Redesigning an antibody Fv against 8-oxo-dGTP diphosphatase

The target was 8-oxo-dGTP diphosphatase from Peptoniphilus: MKKIKVVAAVIRAENKFFIAKRGYGEFKGFWEFPGGKVEALESDEEALKREIREELEIEVEVCEMLCKIEHNYENFSVDLSVYMARILKGNIILKEHMDSSWITIDEIDKFEFLAGNVKVIEELKSKFIV

The starting Fv, numbered sequentially along each chain, was: VH: EVQLQQSGPELVQPGASVKISCKTSGYTFDDSYIHWVKQSHGKSLEWIGGIMVEYEYTSYKQSFKDKATLTVDKSSSTAYMELNSLTSEDSAVYYCATPAFEYWGQGTLVTVSA VL: DILLTQSPAILSVSPGERVSFSCRASQSVRDFLHWFQQRINGSPRLLIEYATSLMSGIPSRFSGSGSGTDFTLTINSVESEDIADYYCQQKGEFTSTFGSGTKLEIK

Predicted complex (target, then binder):
């Protein structure tokens, strides 16, 4: 069974979290936390910084791991490592996504996410709902 | 520029199998998803399933899980659908389509003779 | 399982008339509702994605509206080339459902 290592960033500013709407491909129109595949010889932090730079043209600090999620499909699996992050410099420019939003936890159910992000949402609710 | 070229019409006997090809060009096949759709004469479109090319991951409508098999050949940028145990109910035009159904093949007529 | 109900089954109009196609989903699909045109002997053609977004190359006389469960495709002034079957579609992450279709005829 083929395993794919993926990282995603929950970019936070104050009580808001950054989400983006996929702009192309089969899953166009679904919301996600930005990220991508970890390439050979990359650490999670290196991959996340590279993906965020490529997709959003910003530099982020990779903070603590929020969660790690395994999704198993018939003939492959995805190991998703999700990190809290914050912007170090730059202004977000959407290079691949068709839309974005800064949301509070209370707003999160207004958005249609890819299924792999549902557990991330549950973890965020668990940590940040007061 | 994006094109999906399907194999030609098939006339087959009940109980046989048929394999339809869908050759793609004009976009990156390996990062692709290929959908397959059935349309019986005078009836609506019916989604059969799809295949995520990179990982060869298949999703099927429940009614087609035992009827259709989706495969790909990355070296030739070609997707395939095999239909088994053919009956007259399988006589239809079959289409392939790109991600988000943006581009469609020309269709392949399958006729199952009595 | 999401069911898409299109009504009416057949629309008969004169050239230049405004026509509207109805699609109703059995449960909310937000804006994940798409419209296709299929001319006789042709392949389906994506007209509108995400309820309202007109695809490149589609005439501006076509428009879409709605969200949730009730959706409408509109042709502002029907032309003879618009004779076709029209389908709505809901697409999930790994699933898809087409409506039953509405046939457009010109009187």
């Amino acid at each position: 069974m083929k395993k794919i290592k993926v990282v995603a960033a929950v970019i936070r500013a104050e009580n808001k979290f950054f989400i983006a709407k996929r702009g192309y491909g089969e899953f166009k129109g679904f919301w996600e936390f930005p990220g991508g595949k970890v390439e050979a010889l990359e650490s999670d932090e290196e991959a996340l910084k590279r993906e965020i730079r490529e997709e959003l043209e910003i530099e982020v600090e990779v903070c603590e791991m929020l969660c790690k999620i395994e999704h198993n499909y018939e003939n492959f699996s995805v190991d998703l490592s999700v990190y809290m992050a914050r912007i170090l410099k730059g202004n977000i420019i959407l290079k691949e996504h068709m839309d974005s939003s800064w949301i509070t936890i209370d707003e999160i159910d207004k958005f249609e996410f890819l299924a792999g992000n549902v557990k991330v949402i549950e973890e965020l609710k668990s940590k940040f709902i007061v | 520029e994006v094109q999906l070229q399907q194999s030609g019409p098939e006339l087959v006997q009940p109980g046989a199998s048929v394999k339809i090809s869908c050759k793609t060009s004009g976009y990156t096949f390996d990062d692709s998803y290929i959908h397959w759709v059935k349309q019986s004469h005078g009836k609506s479109l019916e989604w059969i399933g799809g295949i995520m090319v990179e990982y060869e991951y298949t999703s099927y409508k429940q009614s087609f899980k035992d009827k259709a098999t989706l495969t790909v050949d990355k070296s030739s940028s070609t997707a395939y659908m095999e239909l088994n145990s053919l009956t007259s109910e399988d006589s239809a035009v079959y289409y392939c389509a790109t991600p988000a159904f943006e581009y469609w093949g020309q269709g392949t007529l399958v006729t199952v003779s009595a | 399982d999401i069911l898409l109900t299109q009504s009416p089954a057949i629309l008969s109009v004169s050239p230049g008339e405004r026509v509207s196609f109805s699609c109703r989903a059995s449960q909310s699909v937000r804006d994940f509702l798409h419209w296709f045109q299929q001319r006789i002997n042709g392949s389906p053609r994506l007209l509108i994605e995400y309820a309202t977004s007109l695809m490149s190359g589609i005439p501006s006389r076509f428009s879409g509206s709605g969200s949730g469960t009730d959706f409408t495709l509109t042709i502002n002034s029907v032309e003879s080339e618009d004779i076709a079957d029209y389908y709505c579609q809901q697409k999930g992450e790994f699933t898809s459902t087409f409506g039953s279709g509405t046939k457009l005829e010109i009187k």

Every structure and binding change here was predicted by computation, and none was observed experimentally.

For the first mutant, heavy Y57F/light F94G, the interface was predicted to bind worse, and no reliable complex emerged. Heavy Y57 in CDR-H2 had rested against target Y73 and F76, and light F94 in CDR-L3 against target F27 and Y73. One edit removed a hydroxyl and the other a whole side chain, so lost aromatic packing was a plausible cause. The starting design remained the incumbent, our best so far.

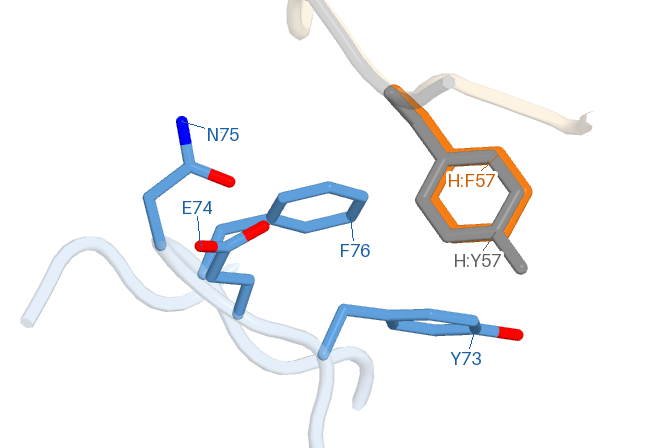
Heavy Y57F beside target Y73 to F76, with the old side chain gray, the new one orange and the target blue. The close-ups each come from a single predicted structure, whose polar contacts are dashed; the text goes by what most predictions agree on, which may be fewer bonds.

The sequence containing light R30F/Y50N bound the target more tightly in the model. In CDR-L1, R30 had made a salt bridge with target E112 and hydrogen bonds to the backbone of D109 and K110. Phenylalanine instead lay along target K110, F111 and E112. In CDR-L2, Y50 had contacted target K28 and G29 and bonded to the K28 backbone, whereas asparagine only grazed G29 and M98. Light D31 also gained a salt bridge with target K21. We could not divide the credit, and both edits entered the incumbent.

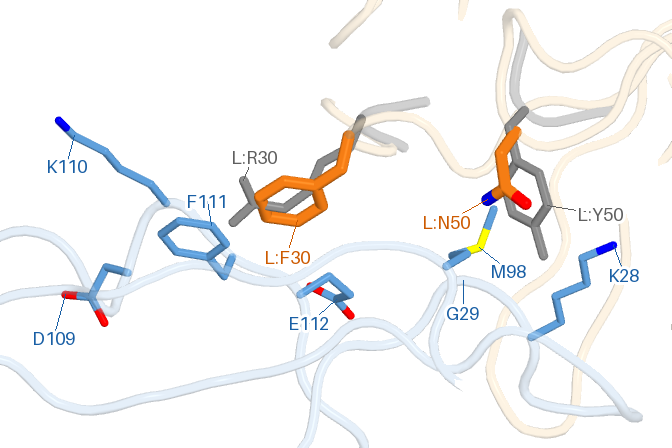
Light R30F/Y50N with target K28, G29, M98 and D109 to E112.

With heavy H35Y/light E49W in place, predicted binding was far weaker than for the incumbent. Heavy H35 in CDR-H1 had hydrogen bonded to target E26, and light E49, a framework residue, had formed a salt bridge with target K28. The bulkier rings may have disrupted either polar pairing, but the model could not place the mutant dependably enough to tell.

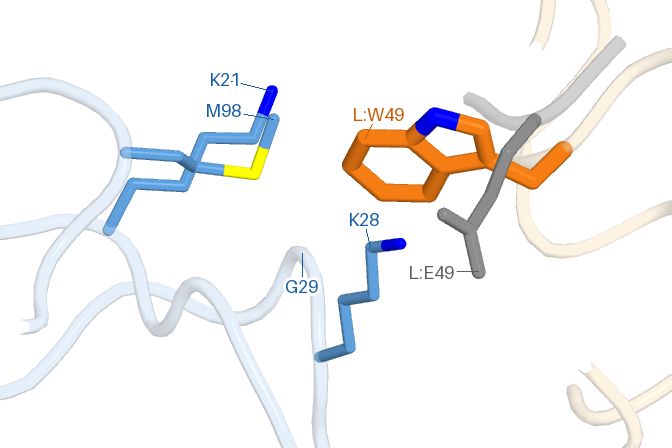
Light E49W with target K21, K28, G29 and M98.

For light E93P, the interface was computed to bind far worse, with no trustworthy arrangement of the partners. This CDR-L3 glutamate had nestled against target F27, F30, L114 and A115 and hydrogen bonded to the A115 backbone. Proline lacks that reach and polar tip, and it constrains the loop, any of which might explain the loss.

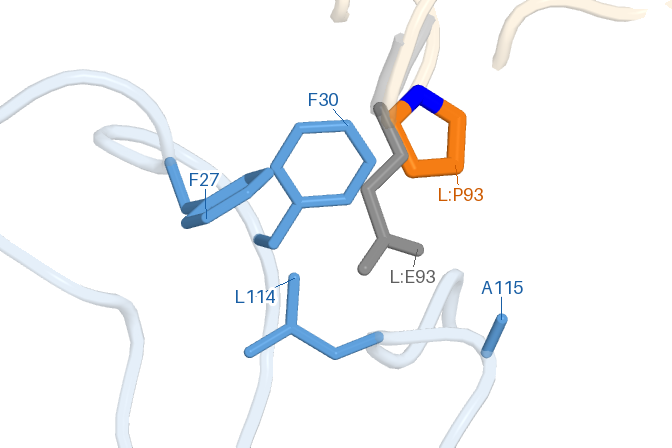
Light E93P with target F27, F30, L114 and A115.

The sequence containing heavy Y33K/light N50W was predicted to bind far more loosely. Heavy Y33 in CDR-H1 had leaned on target E26, while light N50 had only skimmed target G29 and M98. A lysine near a glutamate sounds attractive, but it sacrificed a flat packing surface, and tryptophan may have crowded its own site. Without a credible complex, both remained conjectures.

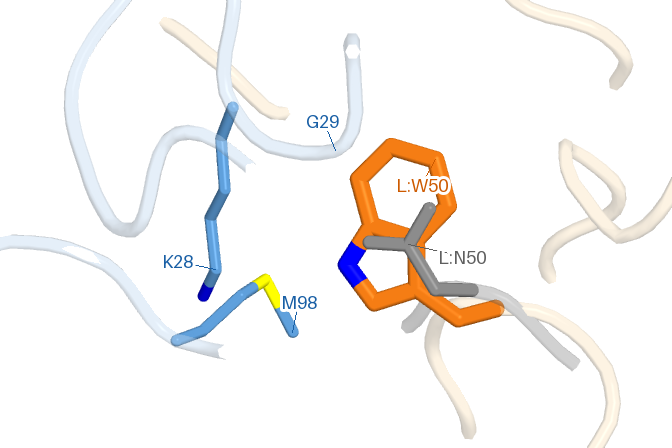
Light N50W with target K28, G29 and M98.

With light F30R/E93T in place, modelled binding was far weaker, and the docking was again uncertain. The first edit gave up the ring beside target K110 to E112, and the second shortened the side chain that had reached target A115. Arginine had been compatible with a complex at the start, so suspicion fell on losing E93, though this pair did not isolate it.

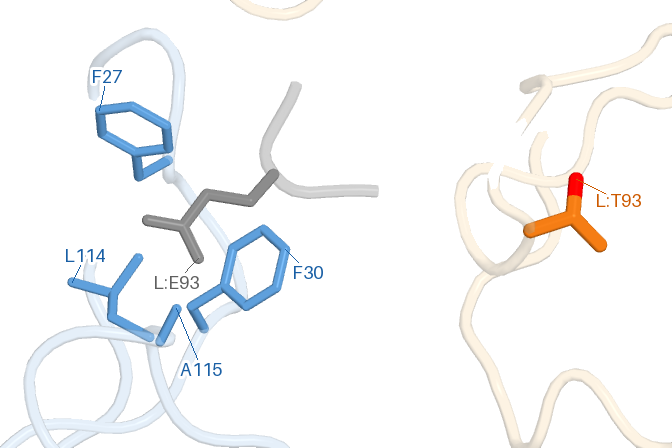
Light E93T, overlaid on the earlier design's pose, with target F27, F30, L114 and A115.

For heavy M52W, the interface was predicted to bind about as well as before. The CDR-H2 methionine had touched target F27, and tryptophan reached both F27 and F76. There was apparently room for a large ring, but filling it brought no clear benefit, so methionine stayed.

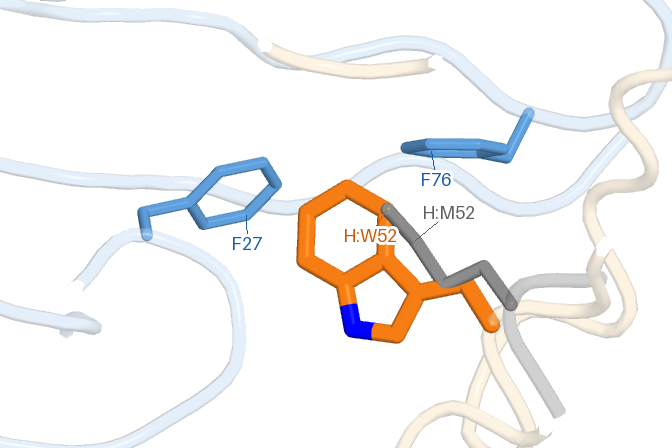
Heavy M52W with target F27 and F76.

The sequence containing heavy A100P bound with essentially unchanged tightness in the model. In CDR-H3, A100 had made a backbone hydrogen bond to target E26. Proline, which has no amide hydrogen to donate, simply rested against that residue. Meanwhile heavy Y33 picked up target F27, heavy M52 lost it, and heavy P99 lost its packing against E26. These shifts seemed to balance, and the edit was left behind.

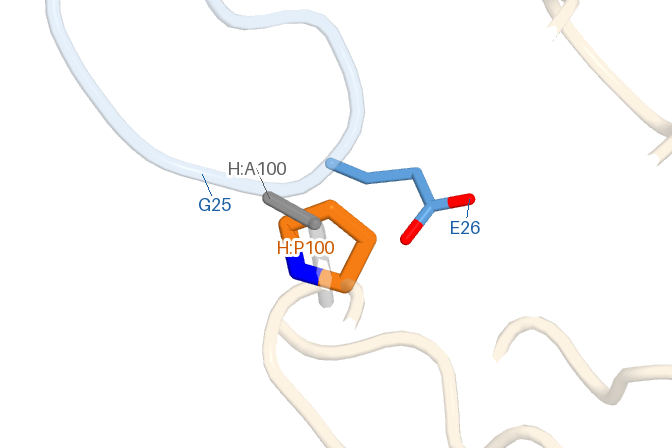
Heavy A100P with target G25 and E26.

With heavy Y33F/light F32Y in place, predicted binding was about the same as for the incumbent. Heavy F33 still met target E26, suggesting that the hydroxyl was dispensable. Light Y32 in CDR-L1 kept the phenylalanine's contacts with target G29, F30 and E112 and added a hydrogen bond to the E112 backbone. Neither edit was carried forward.

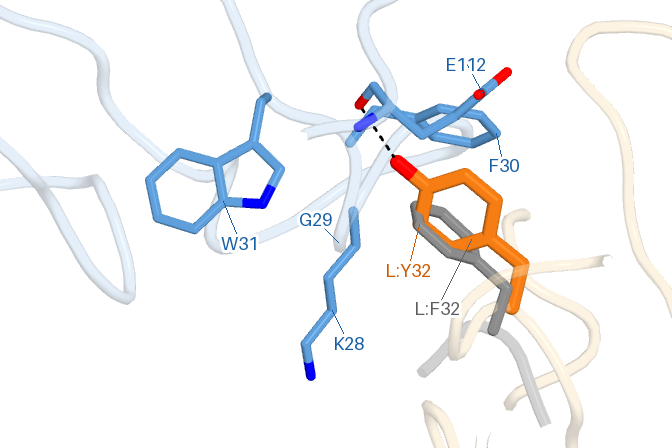
Light F32Y with target K28 to W31 and E112.

For light D31L/F94I, the interface was expected to bind far worse, and the model found no convincing placement. Leucine could not replace the salt bridge from light D31 to target K21, and isoleucine offered target F27 a branched side chain in place of a flat ring. Either loss could have been responsible.

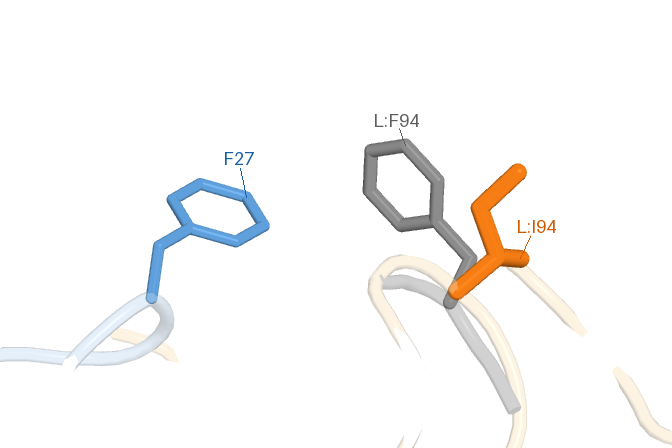
Light F94I with target F27.

The sequence containing heavy Y55R/light F94L was computed to bind far more loosely, also without a dependable structure. Heavy Y55 in CDR-H2 had lain against target K2, I4 and F76 and hydrogen bonded to K37. Arginine would bring positive charge toward those lysines, a likely penalty, while light position 94 again lost its ring beside target F27.

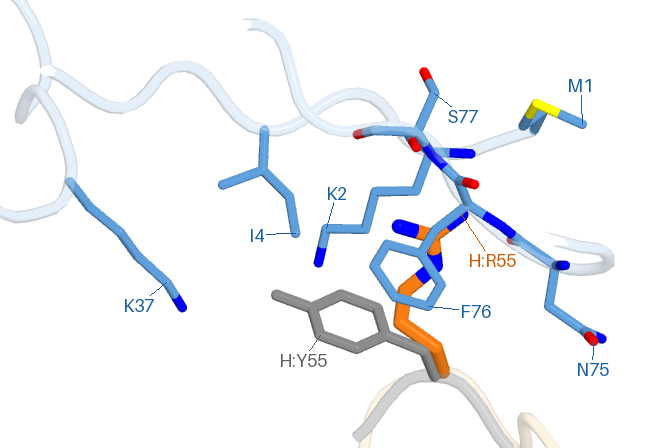
Heavy Y55R, overlaid on the earlier design's pose, with nearby target residues including K2, I4, K37 and F76.

With light F32L in place, predicted binding was stronger than for the incumbent. Leucine touched the same target residues as phenylalanine, G29, F30 and E112, so the contacts alone did not explain the gain. Perhaps a smaller, nonplanar side chain fitted more comfortably. This single edit gave us a new incumbent.

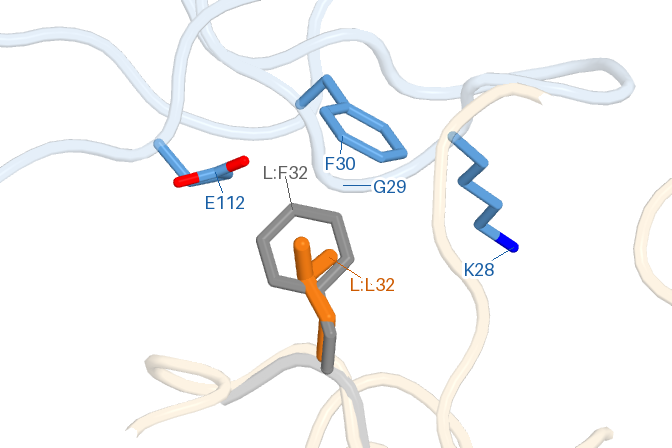
Light F32L with target K28, G29, F30 and E112.

For heavy P99K/light F94W, the interface bound much as before in the model. Heavy P99 in CDR-H3 had sat against target G25 and E26, whereas lysine found no lasting partner despite the nearby glutamate. Light W94 preserved the contact with target F27, consistent with that site favoring an aromatic ring. The incumbent stood.

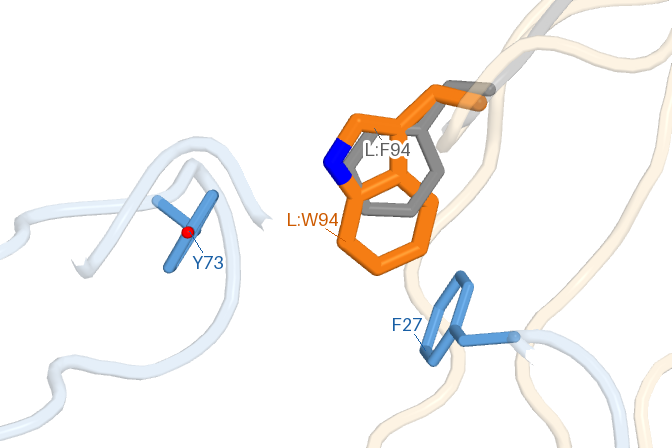
Light F94W with target F27 and Y73.

The sequence containing heavy M52T/light N50H was predicted to bind more loosely. Heavy M52 had by now only brushed target F76, and threonine made no persistent contact. Light H50 sat more firmly against target K28 and G29 than asparagine had and restored a hydrogen bond to the K28 backbone, but light F30 lost its contact with target F111. A local gain may have been paid for elsewhere, and both edits were dropped.

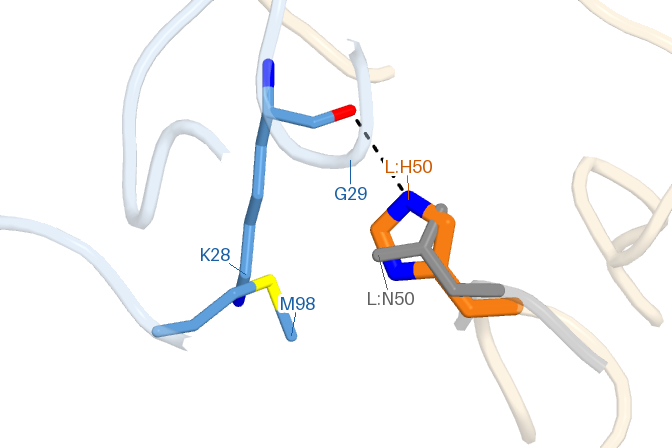
Light N50H with target K28, G29 and M98.

With light L32Y in place, computed binding was weaker than for the incumbent. Tyrosine kept the contacts with target G29, F30 and E112 and added hydrogen bonds to the G29 and E112 backbones, while heavy Y55 gained a backbone hydrogen bond to target N75. Leucine had now outperformed both aromatic residues, which suggested that fit mattered more here than extra hydrogen bonds.

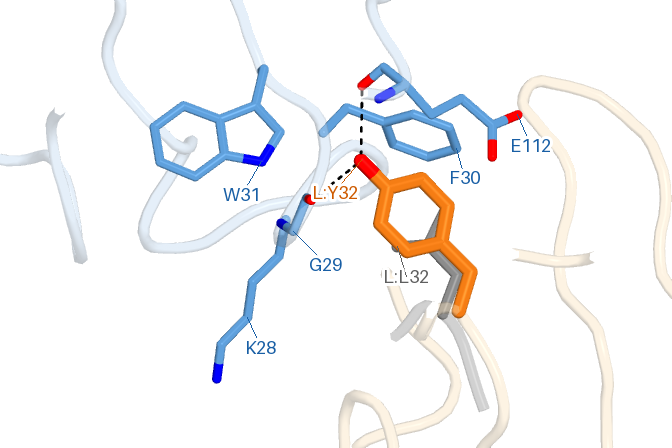
Light L32Y with target K28 to W31 and E112.

For heavy Y57D, the interface was predicted to bind far worse, with no well-defined complex. A short, charged side chain replaced the ring that had met target Y73 and F76. Aspartate probably covered that aromatic patch poorly and would be costly to bury there.

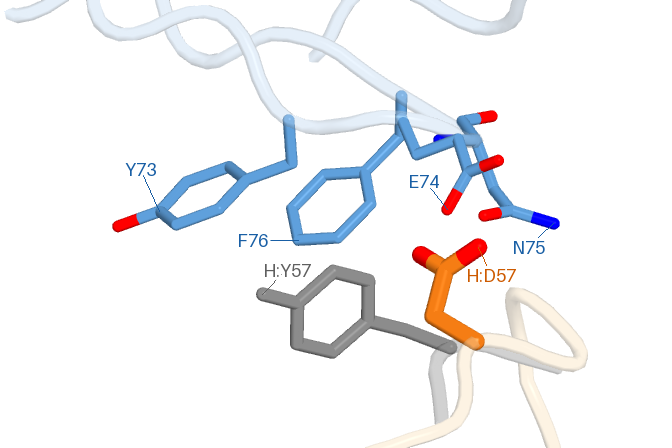
Heavy Y57D, overlaid on the earlier design's pose, with target Y73 to F76.

The sequence containing heavy P99A/light F30Y bound more tightly in the model. Heavy A99 still touched target G25 and E26, and light Y30 still lay along target K110, F111 and E112. A freer CDR-H3 backbone or a more polar ring edge may have helped, but the unchanged contacts could not tell us. Both edits were kept.

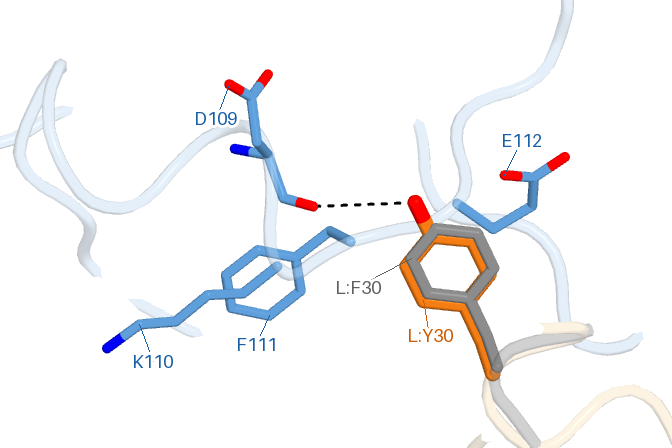
Light F30Y with target D109 to E112.

That mutant was the best overall, carrying heavy P99A and light R30Y/F32L/Y50N. It was predicted to bind far better than the start, with moderate confidence in the modelled interface.

Its sequence was: VH: EVQLQQSGPELVQPGASVKISCKTSGYTFDDSYIHWVKQSHGKSLEWIGGIMVEYEYTSYKQSFKDKATLTVDKSSSTAYMELNSLTSEDSAVYYCATAAFEYWGQGTLVTVSA VL: DILLTQSPAILSVSPGERVSFSCRASQSVYDLLHWFQQRINGSPRLLIENATSLMSGIPSRFSGSGSGTDFTLTINSVESEDIADYYCQQKGEFTSTFGSGTKLEIK

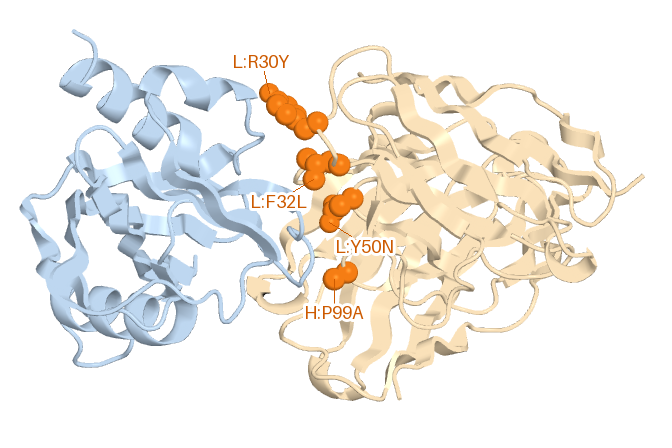
The final complex, with the target pale blue, the binder pale orange and side chains that differ from the start as orange spheres.

So what did this target want? The predictions favored a close grip on its G25 to F30 stretch. Target E26 was held by a ring at heavy 33, hydrogen bonds from heavy H35 and the A100 backbone, and a salt bridge from light K91, with a small heavy A99 alongside. Target F27 was met by light E93, which also reached the A115 backbone, and by an aromatic residue at light 94. Tyrosines at heavy 55 and 57 covered the patch formed by target I4, Y73 and F76, and acidic side chains at heavy 54, light 31 and light 49 paired with target K37, K21 and K28, respectively.

The best designs combined a ring at light 30, leucine at light 32 and asparagine at light 50, though only the leucine's benefit was isolated. The predictions argued against replacing light E93, putting charge in place of the CDR-H2 tyrosines or returning to a ring at light 32. On evidence from paired edits, they also discouraged removing the ring at light 94 or the acidic partners of the target's lysines. Added contacts or hydrogen bonds alone were a poor guide to predicted binding.